# A nanobody against a CheW-like domain

The starting design was a 122-residue nanobody that sat across strands and loops of a CheW-like domain-containing protein from a Deltaproteobacteria bacterium.

Target sequence: MKAFLLKTGRLDLALEADRVDRVVEMPPLFRLPQIPEPFAGVCLLDEKPVVILEPGTPGPPGGEAGYLVIVHSRSGVIGLPVSDVPTVLAVDRTGEDADDEPAADWQTGWVASRGSRWPLLEIDRLIPVQCM

Starting nanobody: QVQLVESGGGLVQAGASLRLSCAASGSSVSSDVIGVGWYRQAPGKQRELVAAILPLVGYINYADSVKGRFTISRDRAKNMVYLQMNSLKPEDTAVYYCNFVNADGSEVSDSWGQGTQVTVSS

Folding the sequences together gives this model.
């Protein structure tokens, strides 16, 4: 499979390439105070609002993120902040190893290439189901 | 600049309900609300997040102390945001504030309204 490797500054992860719409330079970010993870803010892209989510990385993303990965989800288009332009490579889904513990609740497995492996982000798990 | 006006507070007995409202005013208020937080500050305590809604992604968050009792919602036609507070407890006594971001990218950064007082007697 093809995957983007996302460098979030605290956690490197993989995202299926078919989920990615595009990568842009980080636009101005608007925030609400004290909103918990995964919410990082909102931006305007082509005069449309895009919600920005940050997997497993608390704190403000805007000062250190250089780019925004635009992703399709079941809730519409969202943005993932990254430090560098993501690389795309061929990866293999690893493992029927039942002892592998996931790195985060949003993970749907592992992918590997050339002796390295990354947690695979399931974008639809990043937005937890909330009461009401 | 966007100005926030909270309303709907009052003095009630434990177990009662109240509905708080948040209205935004200013030149950019015509746009849809894309994110809202309700906050409260009890005497001698720091302001804390009570509830948040991000309609574009279907995200809703509540503080543990209010889960199942409070409901955040919005009325898009009236450009209003609400906090329905049921089964009120004396511990809910505080000044309540709202803060939000509109679809035109206007934000409420360090600017807070006067808030609305909620007092729950035992």
């Amino acid at each position: 499979m093809k995957a983007f490797l996302l460098k979030t500054g605290r956690l490197d992860l993989a995202l299926e390439a078919d989920r990615v719409d595009r990568v842009v330079e980080m636009p101005p970010l608007f925030r609400l105070p004290q909103i918990p993870e995964p919410f990082a803010g909102v931006c305007l892209l082509d005069e449309k609002p895009v919600v920005i989510l940050e997997p497993g990385t608390p704190g403000p993303p805007g000062g250190e993120a250089g780019y925004l990965v635009i992703v399709h989800s079941r809730s519409g288009v969202i943005g993932l902040p990254v430090s560098d332009v993501p690389t795309v490579l061929a990866v293999d889904r690893t493992g029927e190893d039942a002892d592998d513990e996931p790195a985060a609740d949003w993970q749907t497995g592992w992918v590997a290439s050339r002796g390295s492996r990354w947690p695979l982000l399931e974008i639809d798990r990043l937005i937890p189901v909330q009461c009401m | 600049q966007v100005q926030l006006v909270e309303s709907g507070g009052g003095l009630v007995q434990a177990g009662a309900s109240l509905r708080l409202s948040c209205a935004a005013s200013g030149s950019s208020v015509s746009s849809d609300v894309i994110g809202v937080g309700w906050y409260r500050q009890a005497p001698g305590k720091q302001r804390e997040l009570v509830a948040a809604i991000l309609p574009l992604v279907g995200y809703i968050n509540y503080a543990d102390s209010v889960k199942g009792r409070f409901t955040i919602s919005r009325d898009r036609a009236k450009n209003m945001v609400y906090l329905q507070m049921n089964s009120l407890k004396p511990e809910d006594t505080a000044v309540y504030y709202c803060n939000f971001v509109n679809a035109d990218g206007s934000e409420v950064s360090d600017s807070w309204g006067q808030g609305t007082q909620v007092t729950v007697s035992s």

All structures and outcomes here were predicted computationally, and none was tested by experiment. Numbering is sequential along each chain, and residues belong to the nanobody unless assigned to the target.

Framework residues Tyr39, Arg47, Leu49 and Trp112 held the target's Pro33–Ile35 loop through packing and backbone hydrogen bonds. Ile34 of CDR1, with Leu56 and Val57 of CDR2, covered a hydrophobic patch formed by target Val42, Pro49 and Val51, while CDR3 reached target Phe30 and Leu32. Each candidate was built on the best design so far, the template, and compared with it.

## The CDR2 flank and CDR3

The complex bearing Y59F was predicted to be about as tight as the starting one. Tyr59 had only grazed target Ile35 and Pro36, whereas phenylalanine settled against target Ile35, Pro128 and Gln130. The extra packing brought no evident benefit, and the template stayed.

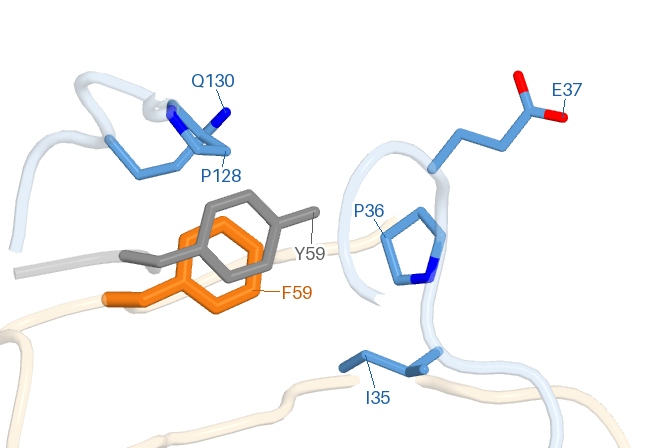
Y59F, with the old side chain in gray, the new in orange, and target Ile35, Pro36, Glu37, Pro128 and Gln130 in blue. Only one of the repeated predictions is pictured each time, with dashes for its possible hydrogen bonds; some don't hold up in repeat predictions, and the text doesn't count them.

The I60H, E107V variant kept roughly the same predicted affinity and was not adopted. Position 60 traded packing against target Met132 for a glancing contact with target Cys131, and position 107 let go of target Phe30. Neither original contact seemed essential.

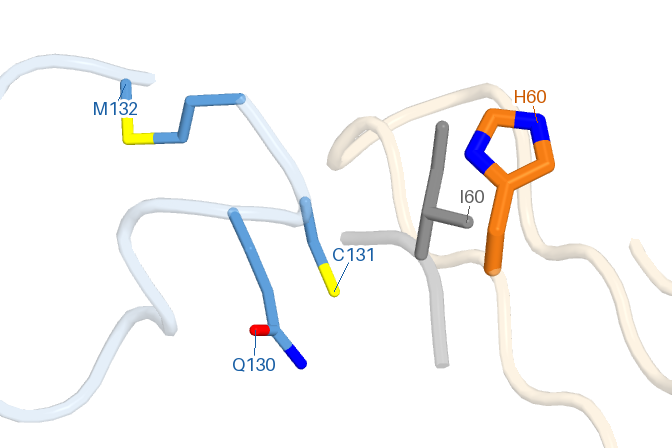
I60H beside target Gln130, Cys131 and Met132.

When V101E and A103N were introduced, modelled binding weakened severely, leaving no reliable pose. Val101 had rested on target Leu32, and Ala103 had brushed target Leu44 and Pro49. Burying polar groups on these greasy surfaces was probably costly, though either mutation could have been responsible.

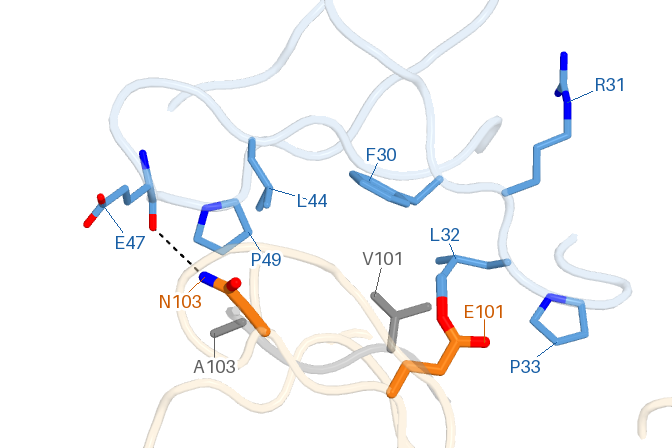
V101E and A103N with target residues including Phe30, Leu32, Leu44 and Pro49.

For D32I, S106N and V108I, predicted affinity went up, and this candidate became the template. None of these positions had made steady contact before. Now Ile32 met target Pro49, Asn106 met target Glu47, and Ile108 lay across target Phe30, Val42, Cys43 and Leu44. Wider hydrophobic coverage plausibly helped, but the credit belonged to the set.

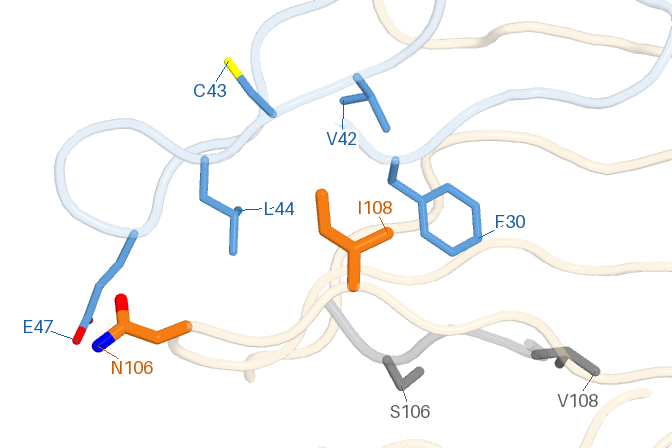
V108I and S106N near target Phe30, Val42, Leu44 and Glu47, with the old binder laid onto the new pose.

As a binder, the candidate with V57F, E107L and I108L was expected to be far inferior to the template, and it could not be placed with confidence. Val57 had fitted among target Phe39, Val51 and Ser75, where a ring may have been too large. Reshaping the well-packed Ile108 was another possible cause, whereas Glu107 had been peripheral.

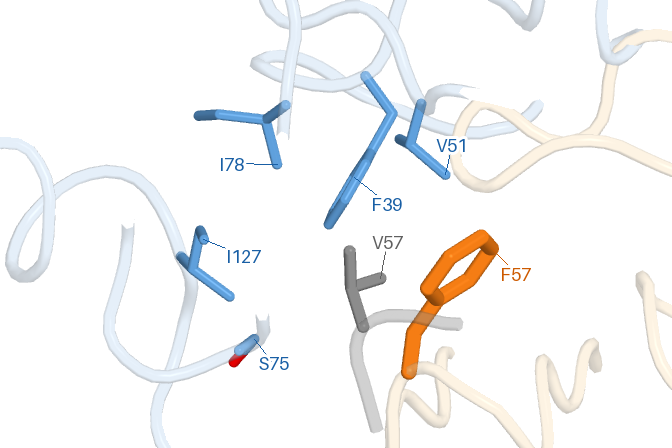
V57F laid onto the earlier pose, among target Phe39, Val51, Ser75, Ile78 and Ile127.

## CDR2 and the target's C-terminal loop

The computed outcome of G58N was a gain in binding, and it was carried forward. Asparagine only skimmed target Gln130, as glycine had, but its neighbours shifted. Val57 left target Phe39 and Ser75, giving up a backbone hydrogen bond, and both Val57 and Tyr59 engaged target Ile127. Replacing a flexible glycine may have reseated the loop.

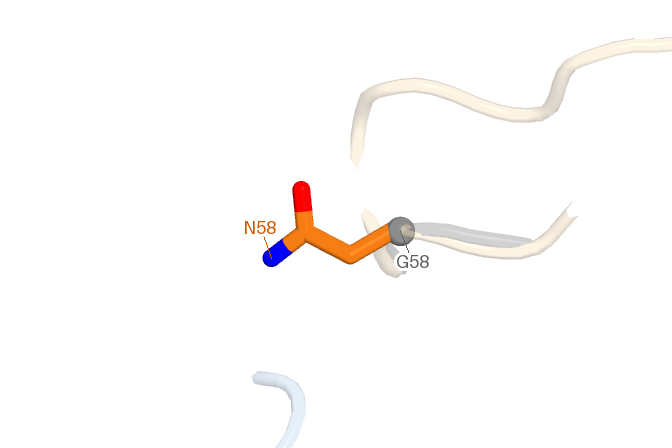
G58N, with no target residue close enough to be drawn.

With S31I, Y59F and D104K, the modelled complex was about as tight as before, so the template stood. Positions 31 and 104 stayed off the interface, and Phe59 reproduced tyrosine's packing against target Phe39, Ile127, Pro128 and Gln130. The hydroxyl appeared dispensable.

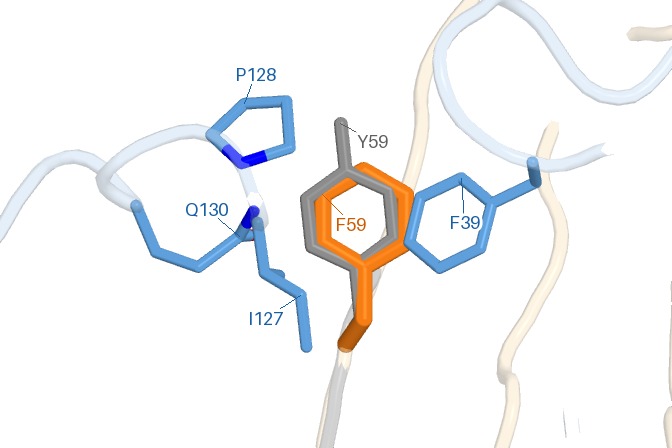
Y59F against target Phe39, Ile127, Pro128 and Gln130.

The Y59F, V101I variant lost much of its predicted affinity and had no dependable pose. Since Phe59 had been tolerated earlier, suspicion fell on position 101, where valine had sat against target Phe30 and Leu32.

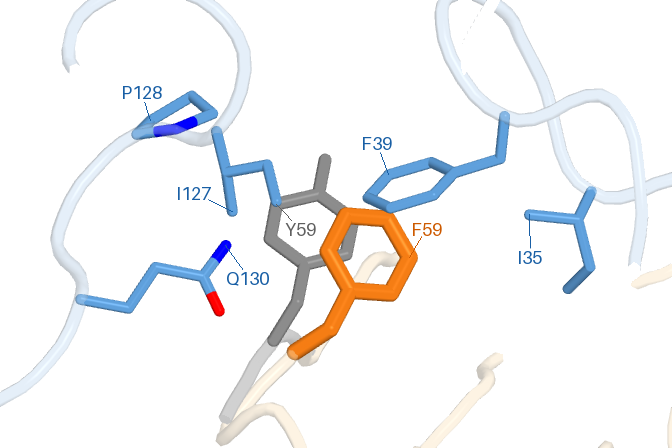
Y59F laid onto the earlier pose, near target Ile35, Phe39, Ile127, Pro128 and Gln130.

## The strand surface and its bordering loops

Introducing L54I, L56Y and N99L weakened predicted binding. Ile54 kept target Phe39 but lost target Leu32, and Tyr56 kept target Val51 but lost target Pro49, while position 99 remained marginal. Tyr59 and Ala103 also shed contacts, suggesting that the altered shapes disturbed the wider fit.

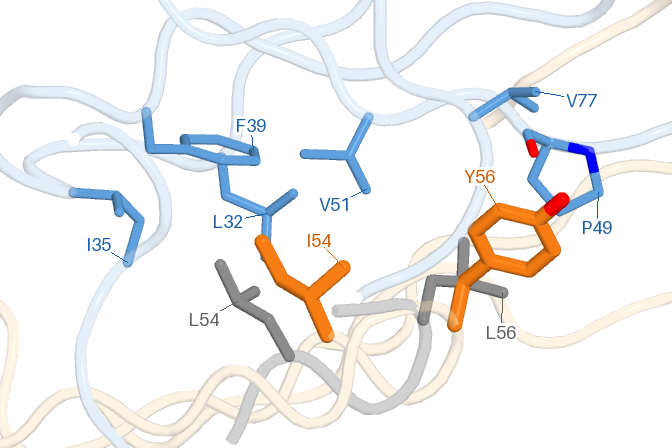
L56Y and L54I with target residues including Leu32, Phe39, Pro49 and Val51.

For I32L, I60V and I108M, computed affinity went down. Leu32 still met target Pro49, Val60 kept a backbone hydrogen bond to target Gln130, and Met108 still covered target Phe30, Val42 and Leu44. Ala103 slipped off target Pro49, but otherwise the contacts did little to explain the loss.

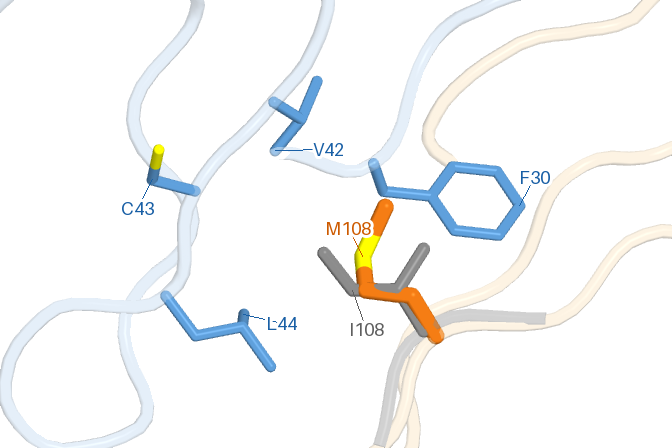
I108M against target Phe30, Val42, Cys43 and Leu44.

Y59R with G105S was predicted to make the binder inferior to the template. Yet arginine retained tyrosine's partners and added a hydrogen bond to the backbone of target Pro128, while Ser105 leaned on target Glu47. A flexible, charged side chain may have suited the largely nonpolar site less well than a ring, although the serine could also have contributed.

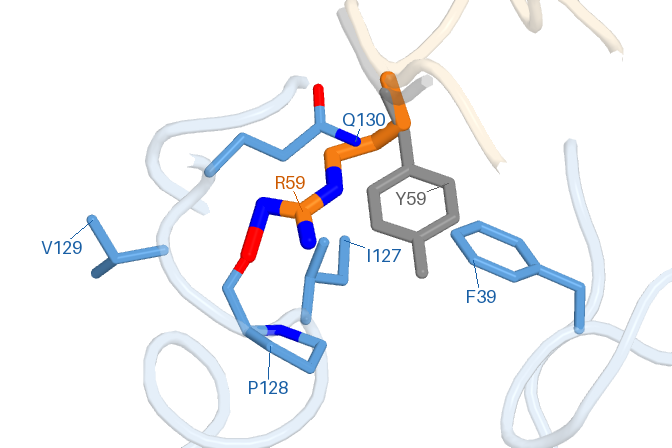
Y59R beside target Phe39 and Ile127 through Gln130.

The modelled outcome of V101I alone was a large loss of binding, with no credible pose. One extra methylene was apparently too much against target Phe30 and Leu32. A tight, nonpolar site would also account for both earlier candidates that replaced Val101.

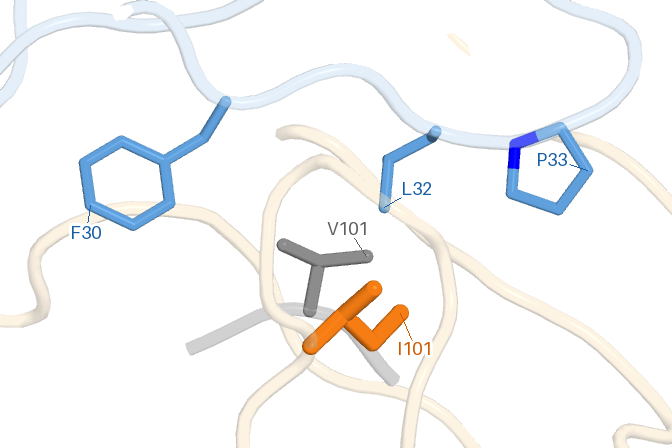
V101I beside target Phe30, Leu32 and Pro33.

The complex bearing A52G and L56F was predicted to be much looser. Glycine gave up a faint contact with target Ile35, which Leu49 also released, and Phe56 held target Pro49 but not target Val51. As with tyrosine earlier, a ring at 56 seemed unable to bridge the patch as leucine had, though its effect was not isolated.

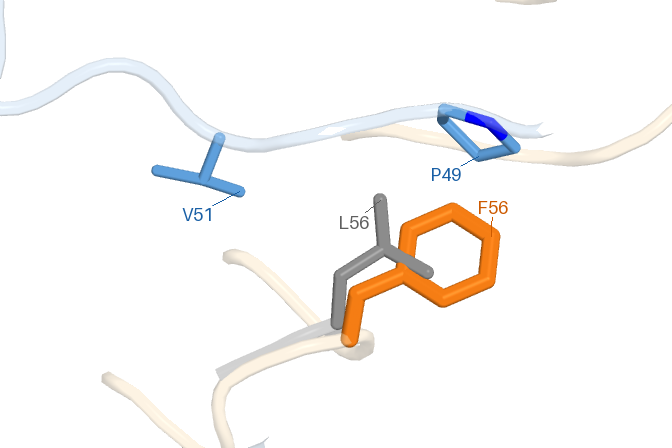
L56F beside target Pro49 and Val51.

The L54F, E107I variant suffered a steep fall in predicted affinity and docked differently. Position 54 moved from target Leu32 and Phe39 to target Pro49, and Ile107 made a backbone hydrogen bond to target Ser75. Perhaps the original arrangement had no room for the ring.

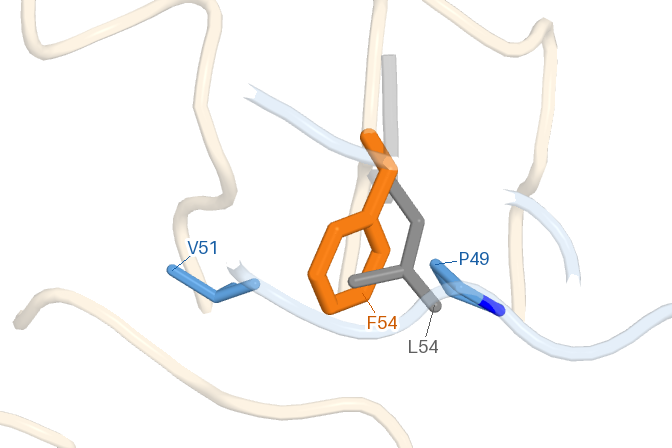
L54F near target Pro49 and Val51, with the old binder laid onto the new pose.

When L56Y, N58V and I60V went into the template, computed binding weakened greatly and no pose was convincing. The candidate again put a ring where Leu56 had spanned target Pro49 and Val51, and it replaced the helpful Asn58 with a β-branched residue that prefers different backbone angles. The three effects could not be separated.

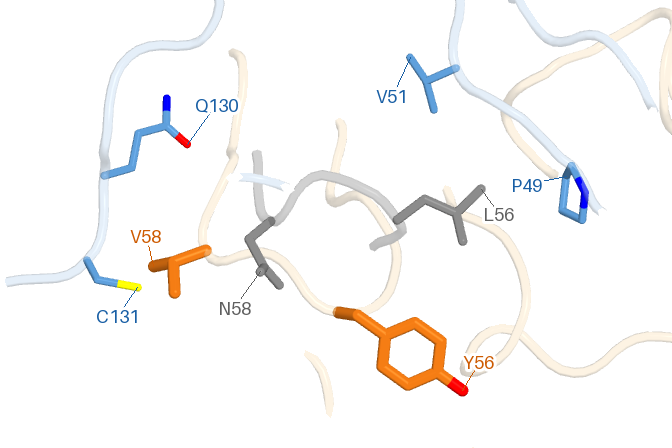
L56Y and N58V laid onto the earlier pose, near target Pro49, Val51, Gln130 and Cys131.

## CDR1 and the adjoining CDR2 surface

For G35S with D104K, predicted affinity rose, and both joined the template. Ser35 lightly touched target Leu32, where glycine had made no steady contact, and position 104 remained off the interface. So small a contact hardly explained the gain. Serine may have steadied the base of CDR1, but neither mutation was tried alone.

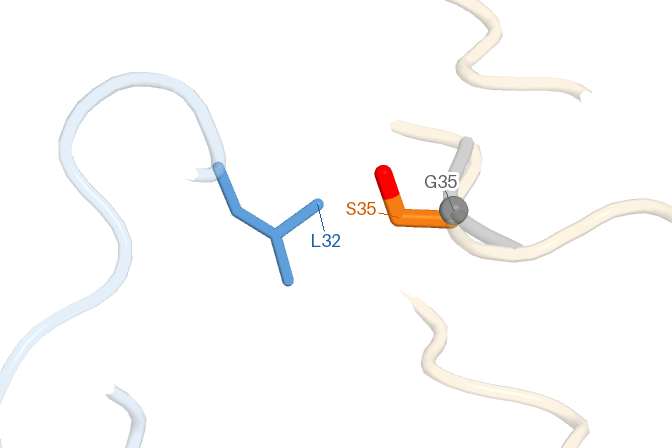
G35S beside target Leu32.

Y59M was expected to leave the binder far inferior to this template. Tyrosine had nestled against target Phe39, Ile127 and Pro128, whereas methionine merely grazed target Gln130, and Val57 lost target Ile127 as well. Hydrophobicity alone seemed insufficient here without a broad, rigid ring.

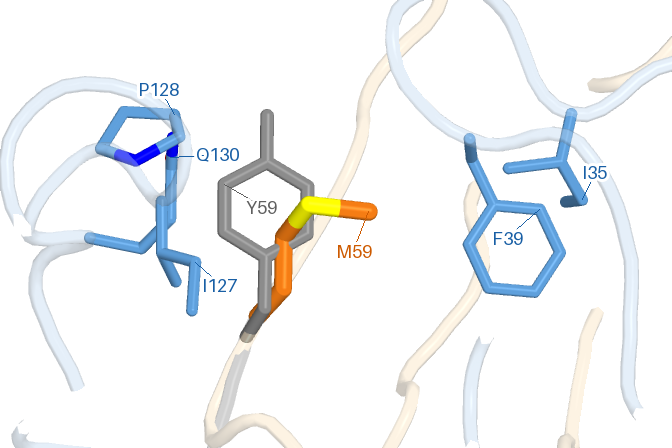
Y59M with target Ile35, Phe39, Ile127, Pro128 and Gln130.

The predicted outcome of I34F, N61Q and D110F was a loss of binding. Phe34 added target Leu44 to isoleucine's contacts, Gln61 stayed on target Pro36, and position 110 moved from target Phe30 to target Pro33. Meanwhile Val101, Ala103 and Ile108 lost target Phe30, Pro49 and Val42, respectively, as though the added bulk had lifted CDR3.

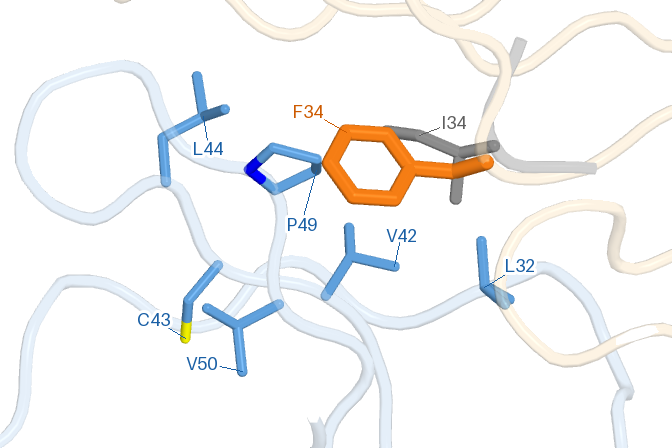
I34F among target residues including Leu32, Val42, Leu44 and Pro49.

## The whole interface

The best design carried D32I, G35S, G58N, D104K, S106N and V108I. It was predicted to bind far better than the start, through a confidently modelled interface.

Final nanobody: QVQLVESGGGLVQAGASLRLSCAASGSSVSSIVISVGWYRQAPGKQRELVAAILPLVNYINYADSVKGRFTISRDRAKNMVYLQMNSLKPEDTAVYYCNFVNAKGNEISDSWGQGTQVTVSS

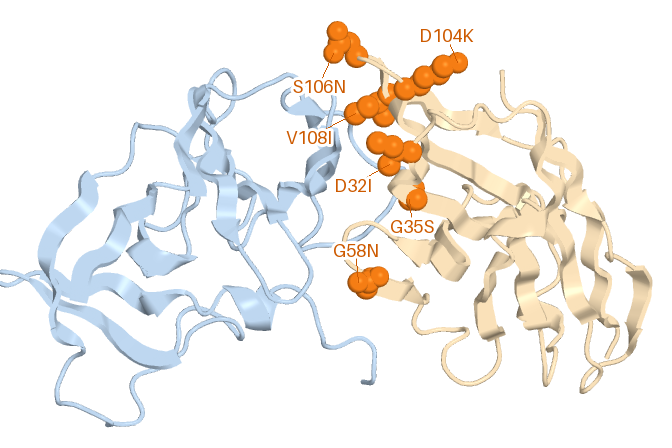
The final complex, with the target in pale blue, the binder in pale orange and the side chains that differ from the start as orange spheres.

The predictions favored aliphatic side chains of closely matched shape over the target's hydrophobic face. Ile32, Ile34, Leu56 and Ala103 gathered around target Pro49, Leu54 met target Phe39, Val57 bridged target Val51 and Ile127, and Ile108 covered target Phe30, Val42 and Leu44. The framework retained its hold on the target's Pro33–Ile35 loop.

Single mutations gave the firmest preferences: valine over isoleucine at 101, asparagine over glycine at 58, and an aromatic ring at 59, facing target Phe39, Ile127 and Pro128. Combined mutations argued more tentatively for Ser35 and Asn106, and against rings at 34, 54, 56 and 57 or charges at 59 and 101. Overall, the predictions favored filling unused surface without enlarging side chains that already fitted.